Nanobody mutations against a bacterial cyclophilin TM1367-like domain

The target was a bacterial cyclophilin TM1367-like domain-containing protein, possibly one domain of a longer chain. The site was a stretch of strands, loops and a helix that presented aromatic side chains beside polar ones.

Target sequence: MRITITWPSGEAAAELRDTPSSRAVWDALPIESRAQTWGDEVYFDIGVDLELEPDAADVVDAGAVCYWPPGSALAIPFGPTPVSHGDECRLASAANVLGALDGDATALATLSSGDVIRVARAG

Starting nanobody: QVQLVESGGGLVQAGGSLRLSCAASGSIFSIYLVGWYRQAPGKERELVAAIFLNVNFPYYADSVKGRFTISRDNAKNTVYLQMNSLKPEDTAVYYCAAGVDGSRPDYWGQGTQVTVSS

A model of the two together, with the target as the first chain:
């Protein structure tokens, strides 16, 4: 499942794994939301309520597209957060790992809190 | 402009409790994250606890999980840090900090000393 993510100053594409959370998110697309930042992480409410999956993690690779239950949100770290040890991407709590961005996740660094962010199915 | 005023620090015996308060005033509507940081002599400042105000979600550092609780009183624009089962290792100056995002806090309080004696 391929998705596109767009914001005023940039765009990214991602591949989602075939998981229950990924399918639920896919079925809800397109989504428009407002982004928030937390260190080198972007997160935004998507209005989809999901439970943690058995392989949920709180330390992930840069560019991992995650679902974070406390905010009903997608969360995408691209570098350290305020709670990271060293260069790791550490989320505030465990999240479902849905997939990963293509290429260099630091494209997300152009995004500011309050930016409109859109997620849609790619072609 | 946002001003943050901490209170509630002091001297306490190990195993004891303290409650810190962080009262916020000014242009507070854009604040989404409030955190408590601490700095012991000769150490780097570290995040101890935070509350994501937009989702009412608390975060705790591993060293304080189960002992510290962050909470808020929206009517008073105040965030609290309840510190239970205090240890000498918790001795530090505690700072309240607030921001629009979590990259770096935009606003800091002056700090309050917490000293835990054995």
């Amino acid at each position: 499942m391929r998705i596109t993510i767009t914001w005023p100053s940039g765009e990214a594409a991602a591949e989602l794994r075939d998981t229950p959370s990924s399918r639920a998110v896919w079925d809800a697309l397109p989504i428009e939301s407002r982004a928030q930042t937390w260190g080198d992480e972007v997160y935004f409410d998507i209005g989809v309520d999901l439970e943690l999956e058995p392989d949920a993690a709180d330390v992930v690779d840069a560019g991992a597209v995650c679902y974070w239950p406390p905010g009903s949100a997608l969360a995408i770290p691209f570098g350290p957060t305020p709670v990271s040890h060293g260069d790791e991407c550490r989320l505030a709590s465990a999240a479902n790992v849905l997939g990963a961005l293509d290429g260099d996740a630091t494209a997300l660094a152009t995004l500011s809190s309050g930016d409109v962010i859109r997620v849609a199915r790619a072609g | 402009q946002v001003q943050l005023v901490e209170s509630g620090g002091g001297l306490v015996q190990a195993g004891g409790s303290l409650r810190l308060s962080c009262a916020a005033s000014g242009s507070i509507f854009s604040i989404y994250l409030v955190g408590w940081y601490r700095q012991a002599p000769g150490k780097e400042r570290e995040l101890v606890a935070a509350i994501f105000l937009n989702v009412n979600f608390p975060y705790y550092a591993d060293s304080v999980k189960g002992r510290f609780t962050i909470s808020r009183d929206n009517a008073k624009n105040t965030v609290y840090l309840q510190m239970n089962s205090l240890k000498p290792e918790d001795t530090a100056v505690y700072y309240c900090a607030a921001g629009v995002d979590g990259s770096r806090p935009d606003y800091w309080g002056q700090g309050t000393q917490v000293t835990v004696s054995s």

Numbering ran sequentially along each chain, without an antibody scheme. Initially, the binder's CDR2 residues Phe52, Val55, Phe57 and Tyr59 covered a patch around target Trp38, Tyr43, Trp68 and Ala92. Binder Tyr32 (CDR1) rested on target Gln36, and Asp101 (CDR3) hydrogen-bonded to target Thr37. All structures and binding effects here were computed, and none was measured. Each round was compared with the parent, the best design up to that point.

Round 1. Y59K + D101E was computed to be unfavorable. Binder Tyr59 had covered target Val83 and Ala92, and Asp101 had bonded to target Thr37. Lysine probably suited that nonpolar surface less than a ring did, but the variant had no reliable pose, and neither mutation could be singled out.

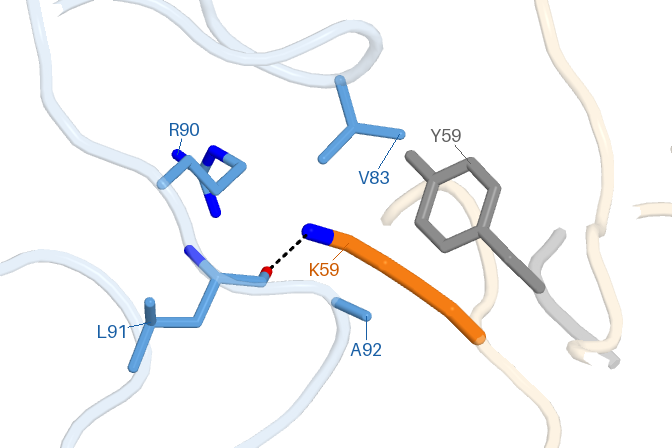
Y59K beside target Val83 and Ala92, with the old side chain gray, the new one orange and target residues blue. Dashes in these pictures mark polar contacts in a single prediction; some don't hold up in repeat predictions, and the text doesn't count them.

Round 2. N54F, in CDR2, underperformed in silico. Binder Asn54 had only grazed target Gln36 and Tyr43, yet with phenylalanine there the complex could not be modelled with confidence. Such light contacts did not explain the setback.

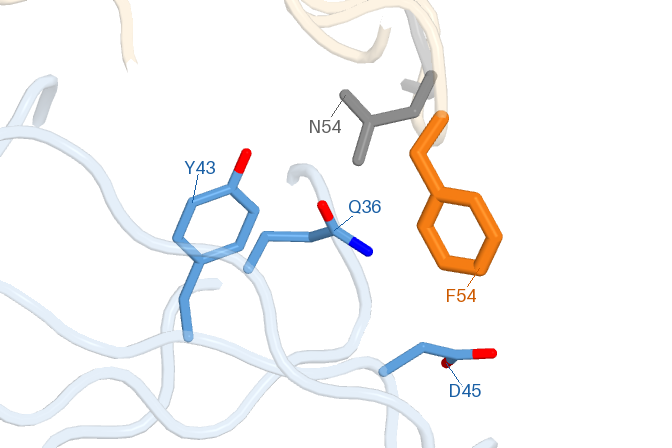
N54F with target Gln36, Tyr43 and Asp45.

Round 3. F52N + F57W was expected to hurt. Binder Phe52 had sat against target Trp38, Tyr43 and Ala92, and Phe57 against Trp68, Pro70, Ala92 and Ser93. No dependable pose emerged. A small amide may have left the aromatic patch uncovered, or tryptophan may have crowded it.

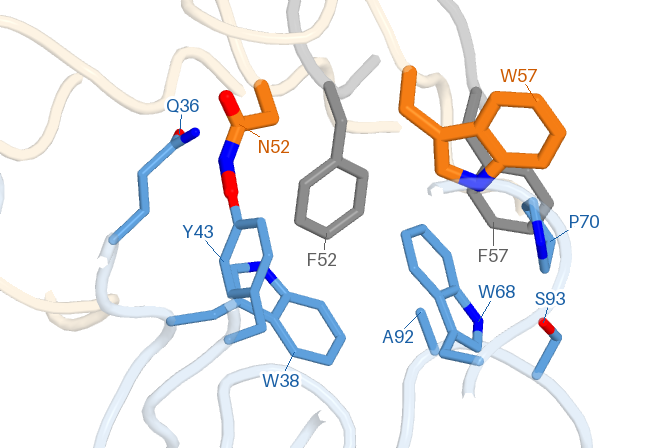
F52N + F57W near target Trp38, Tyr43, Trp68 and Pro70.

Round 4. G99D was predicted to bind more tightly and became the parent. This CDR3 glycine had made no lasting contact, while the aspartate brushed target Trp38; binder Phe57 also left target Ser93. The contacts hardly accounted for the gain, although replacing glycine may have restrained the loop.

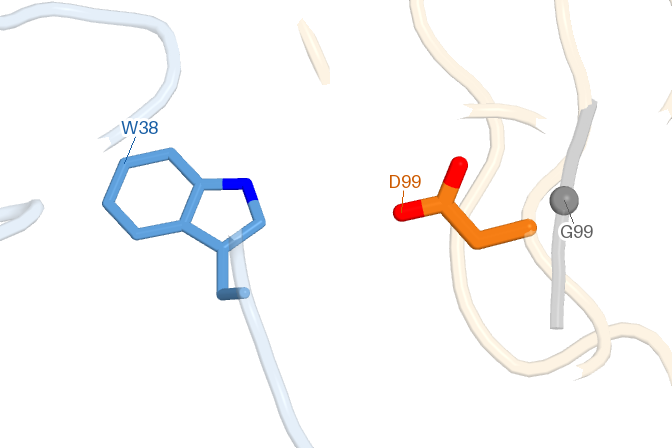
G99D next to target Trp38.

Round 5. F57Y + D101L strongly outperformed the parent in silico, and both mutations were carried forward. Binder Tyr57 kept the ring against target Trp68 and Pro70 and added a hydrogen bond to Ser93. Leu101 settled against target Ser113, which aspartate had only skimmed. Binder Tyr32 also reached Ser113, and the Gly102 backbone traded its bond to target Thr37 for bonds to Ser113. Both the hydroxyl and the reseated CDR3 may have contributed.

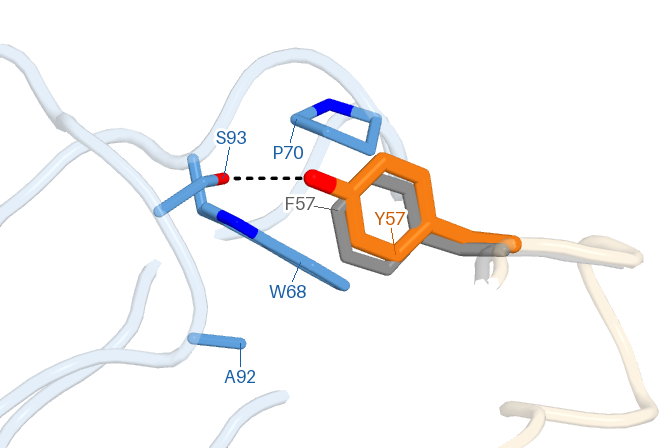
F57Y with target Trp68, Pro70 and Ser93.

Round 6. N54T + R104S was computed to be highly unfavorable. Like the parent's asparagine, binder Thr54 hydrogen-bonded to target Gln36, and neither residue at CDR3 position 104 held a contact. However, binder Gly102 abandoned target Ser113 for Thr37, and Ser103 met target Gly39. This suggested that the new backbone bonds were poor substitutes for those to Ser113.

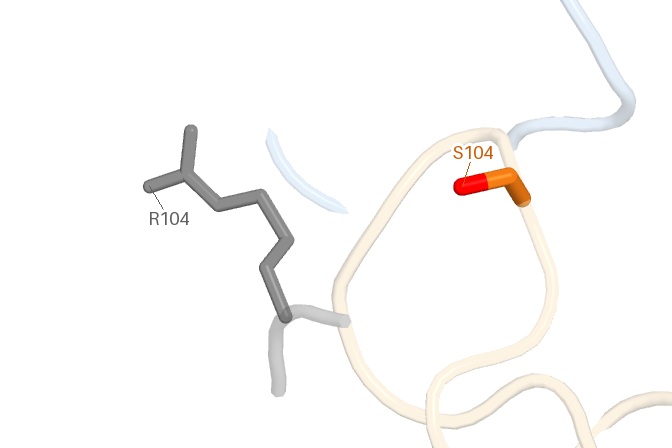
R104S, with the old binder laid onto the new pose and no target residue near enough to draw.

Round 7. D99W + L101T was predicted to bind much more weakly. Binder Trp99 reached target Pro82, whereas aspartate had lain lightly by Thr37 and Trp38, and Thr101 lost leucine's hold on Ser113. The pose shifted, moving binder Tyr32 from target Gln36 and Thr37 to Trp38, Gly39 and Pro82. Added bulk at 99, lost bulk at 101, or both could have displaced it.

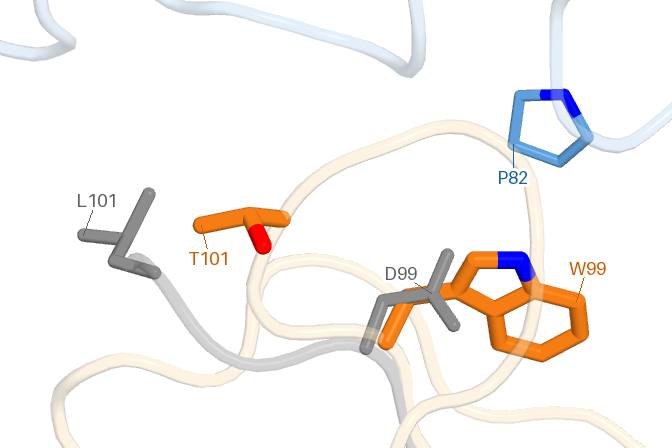
D99W + L101T near target Pro82, with the old binder laid onto the new pose.

Round 8. L101A was expected to hurt badly. Alanine scarcely reached target Ser113, against which leucine had fitted closely. This single mutation isolated the value of binder Leu101, whose larger nonpolar side chain probably filled space that a methyl group could not.

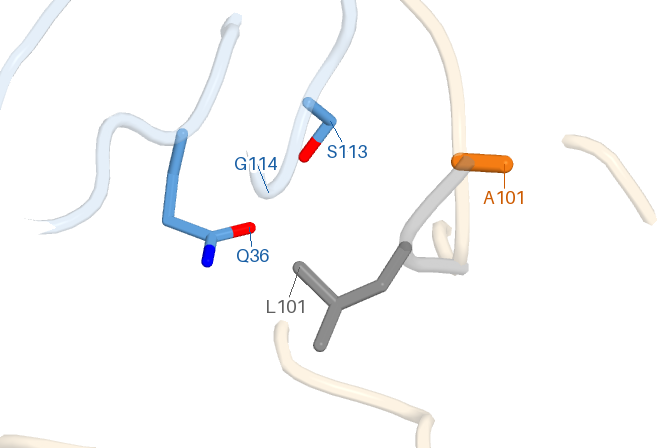
L101A with target Gln36, Ser113 and Gly114.

Round 9. L33M + D99Q fell far below the parent in silico. Binder Leu33, in CDR1, had leaned on target Trp38, with Asp99 at the fringe of Thr37 and Trp38. The variant's placement was uncertain. Longer, more flexible side chains may have fitted poorly around that tryptophan, though their effects could not be separated.

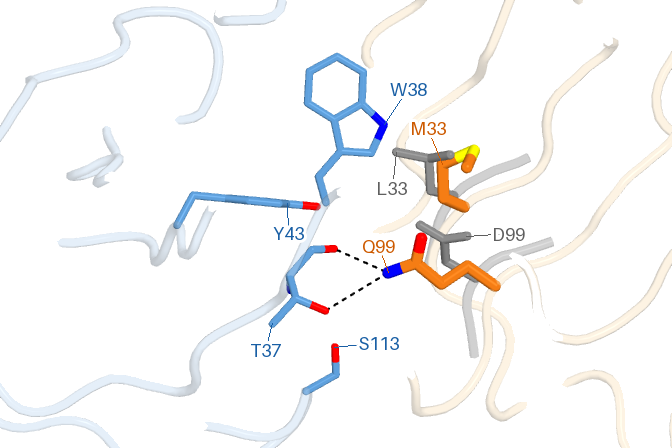
L33M + D99Q around target Thr37, Trp38 and Tyr43.

Round 10. F52Y + V55S was computed to be strongly unfavorable. In the parent, binder Phe52 nestled among target Trp38, Tyr43, Trp68 and Ala92, and Val55 met Gly71. No trustworthy pose was obtained. Each mutation brought a hydroxyl to a largely nonpolar contact, where shedding water may have been costly.

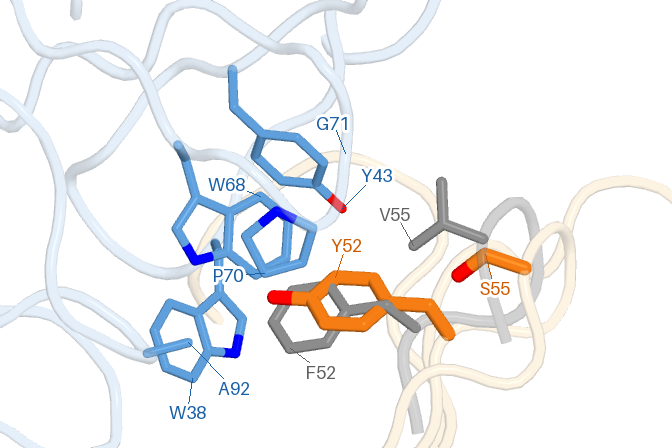
F52Y + V55S laid onto the parent's pose, near target Trp38, Tyr43, Trp68 and Gly71.

Round 11. With Y32E + R104K, predicted binding was far weaker. Binder Tyr32 had spanned target Gln36 and Ser113 while hydrogen-bonding to Thr37, including its backbone; glutamate engaged only Gln36. Lys104 came just within reach of target Leu111, and binder Gly102 lost part of its bonding to Ser113. Removing tyrosine's bridge seemed the likelier cause.

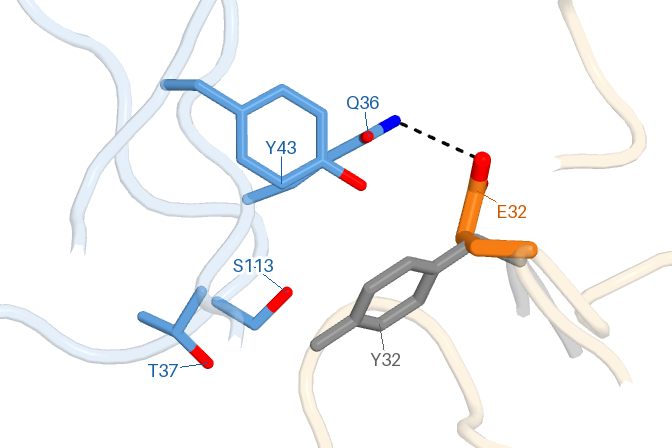
Y32E with target Gln36, Thr37 and Ser113.

Round 12. F52R + G102R underperformed by a wide margin in silico, and its pose was unreliable. Binder Phe52 had occupied the target's aromatic patch, and Gly102 had bonded to target Ser113 through its backbone. A charge may have been hard to bury at 52, while any side chain at 102 might have obstructed that close approach.

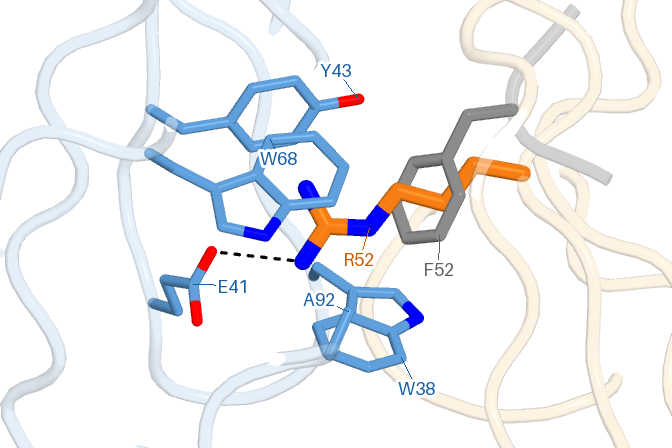
F52R among target Trp38, Glu41, Tyr43 and Trp68.

Round 13. Y32R + N54L was expected to hurt considerably. Binder Arg32 still touched target Gln36 and Ser113 and bonded to Gln36, but lacked tyrosine's bonds to Thr37. Leu54 gave up asparagine's bond to Gln36 for a faint contact. As in round 6, binder Gly102 released Ser113 and Ser103 moved to target Gly39, again linking that CDR3 arrangement to a poor prediction.

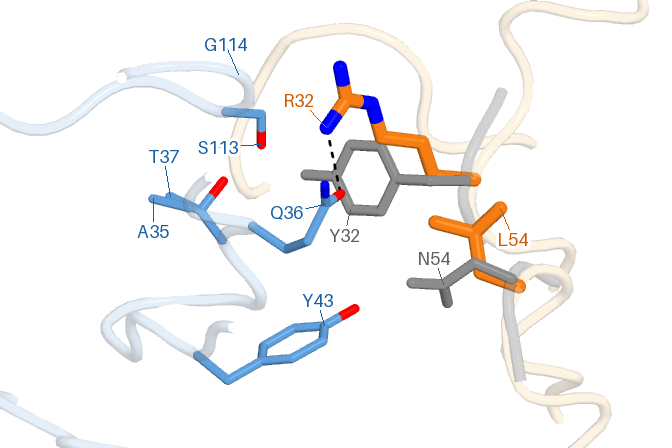
Y32R + N54L near target Gln36, Thr37 and Ser113.

Round 14. F52I + Y57G was predicted to weaken binding sharply. It removed the binder rings that had covered target Trp38, Tyr43, Trp68 and Pro70, along with the hydroxyl that bonded to Ser93. No convincing pose remained, plausibly because isoleucine and glycine offered too little surface to this patch.

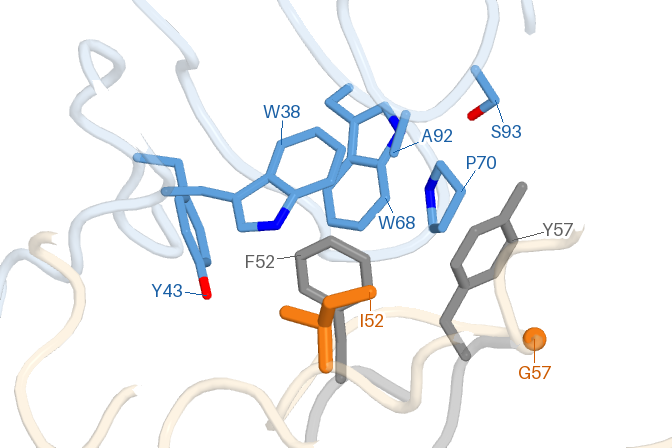
F52I + Y57G laid onto the parent's pose, near target Trp38, Tyr43, Trp68 and Pro70.

Round 15. N54Y + V55A was computed to be favorable and became the parent. Binder Tyr54 lay against target Gln36 instead of hydrogen-bonding to it, and Ala55 contacted Trp68 where valine had met Gly71. The smaller residue may have let CDR2 sit closer. Since phenylalanine at 54 had fared poorly in an earlier parent, a ring alone was an insufficient explanation.

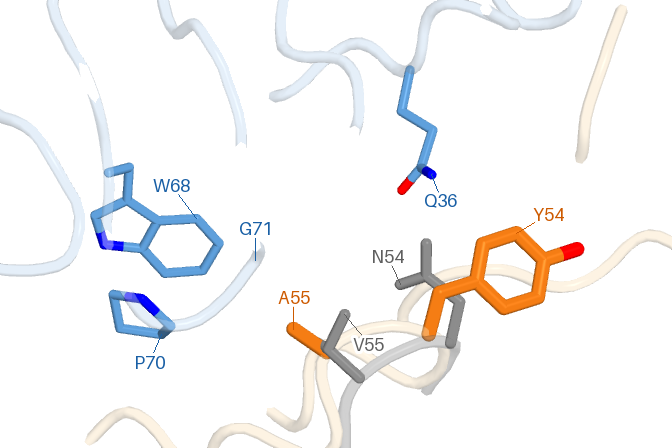
N54Y + V55A with target Gln36, Trp68 and Gly71.

Round 16. Y54K + V100A was about neutral in silico, so the parent was retained. Binder Lys54 only skirted target Gln36 and Asp45, giving up tyrosine's closer fit. In CDR3, Ala100 preserved valine's backbone bond to target Ser113. Neither original side chain appeared essential, unless the mutations offset each other.

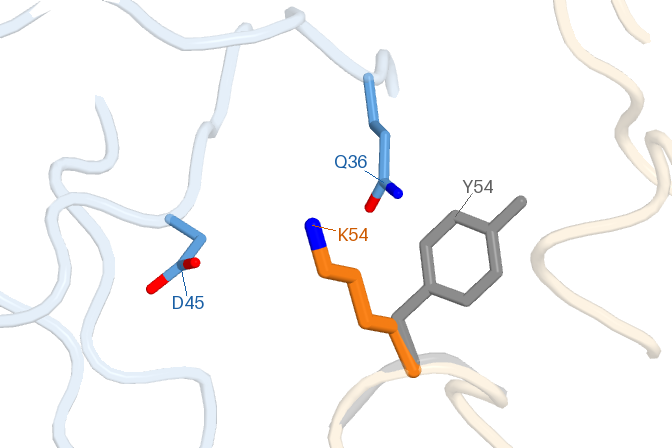
Y54K with target Gln36 and Asp45.

The best design came from round 15 and carried N54Y + V55A + F57Y + G99D + D101L. It was predicted to bind far more tightly than the starting nanobody, with a confidently modelled interface.

Final nanobody: QVQLVESGGGLVQAGGSLRLSCAASGSIFSIYLVGWYRQAPGKERELVAAIFLYANYPYYADSVKGRFTISRDNAKNTVYLQMNSLKPEDTAVYYCAADVLGSRPDYWGQGTQVTVSS

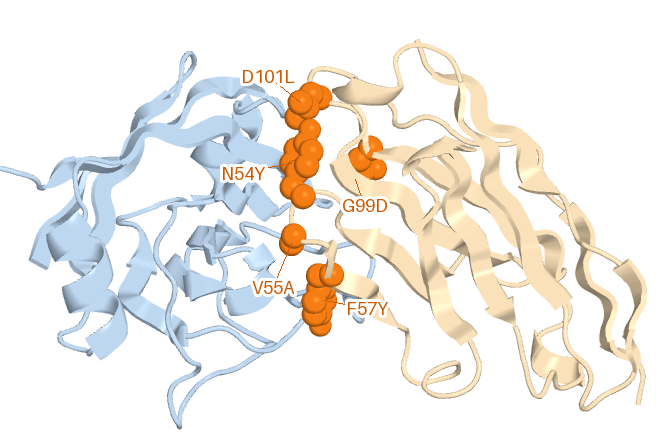
The final complex, with the target pale blue, the binder pale orange and side chains differing from the start as orange spheres.

The predictions favored aromatic and nonpolar cover for the target's Trp38, Tyr43, Trp68 and Pro70 patch: phenylalanine at binder position 52, tyrosine at 57 and leucine at 33, with Tyr59 extending over target Val83 and Ala92. Along the target's polar edge, they favored binder Tyr32 bridging Gln36, Thr37 and Ser113, leucine at 101 against Ser113 and Gly114, and glycine at 102, whose backbone bonded to Ser113, as did that of residue 100. Aspartate was preferred at 99, and alanine at 55 alongside tyrosine or lysine at 54.

The predictions argued against shrinking Leu101, replacing Phe52, putting a charge at 32, enlarging residue 99 or drawing CDR3 away from target Ser113. Apart from the Leu101 result, those warnings rested on paired mutations and were less certain for any one position.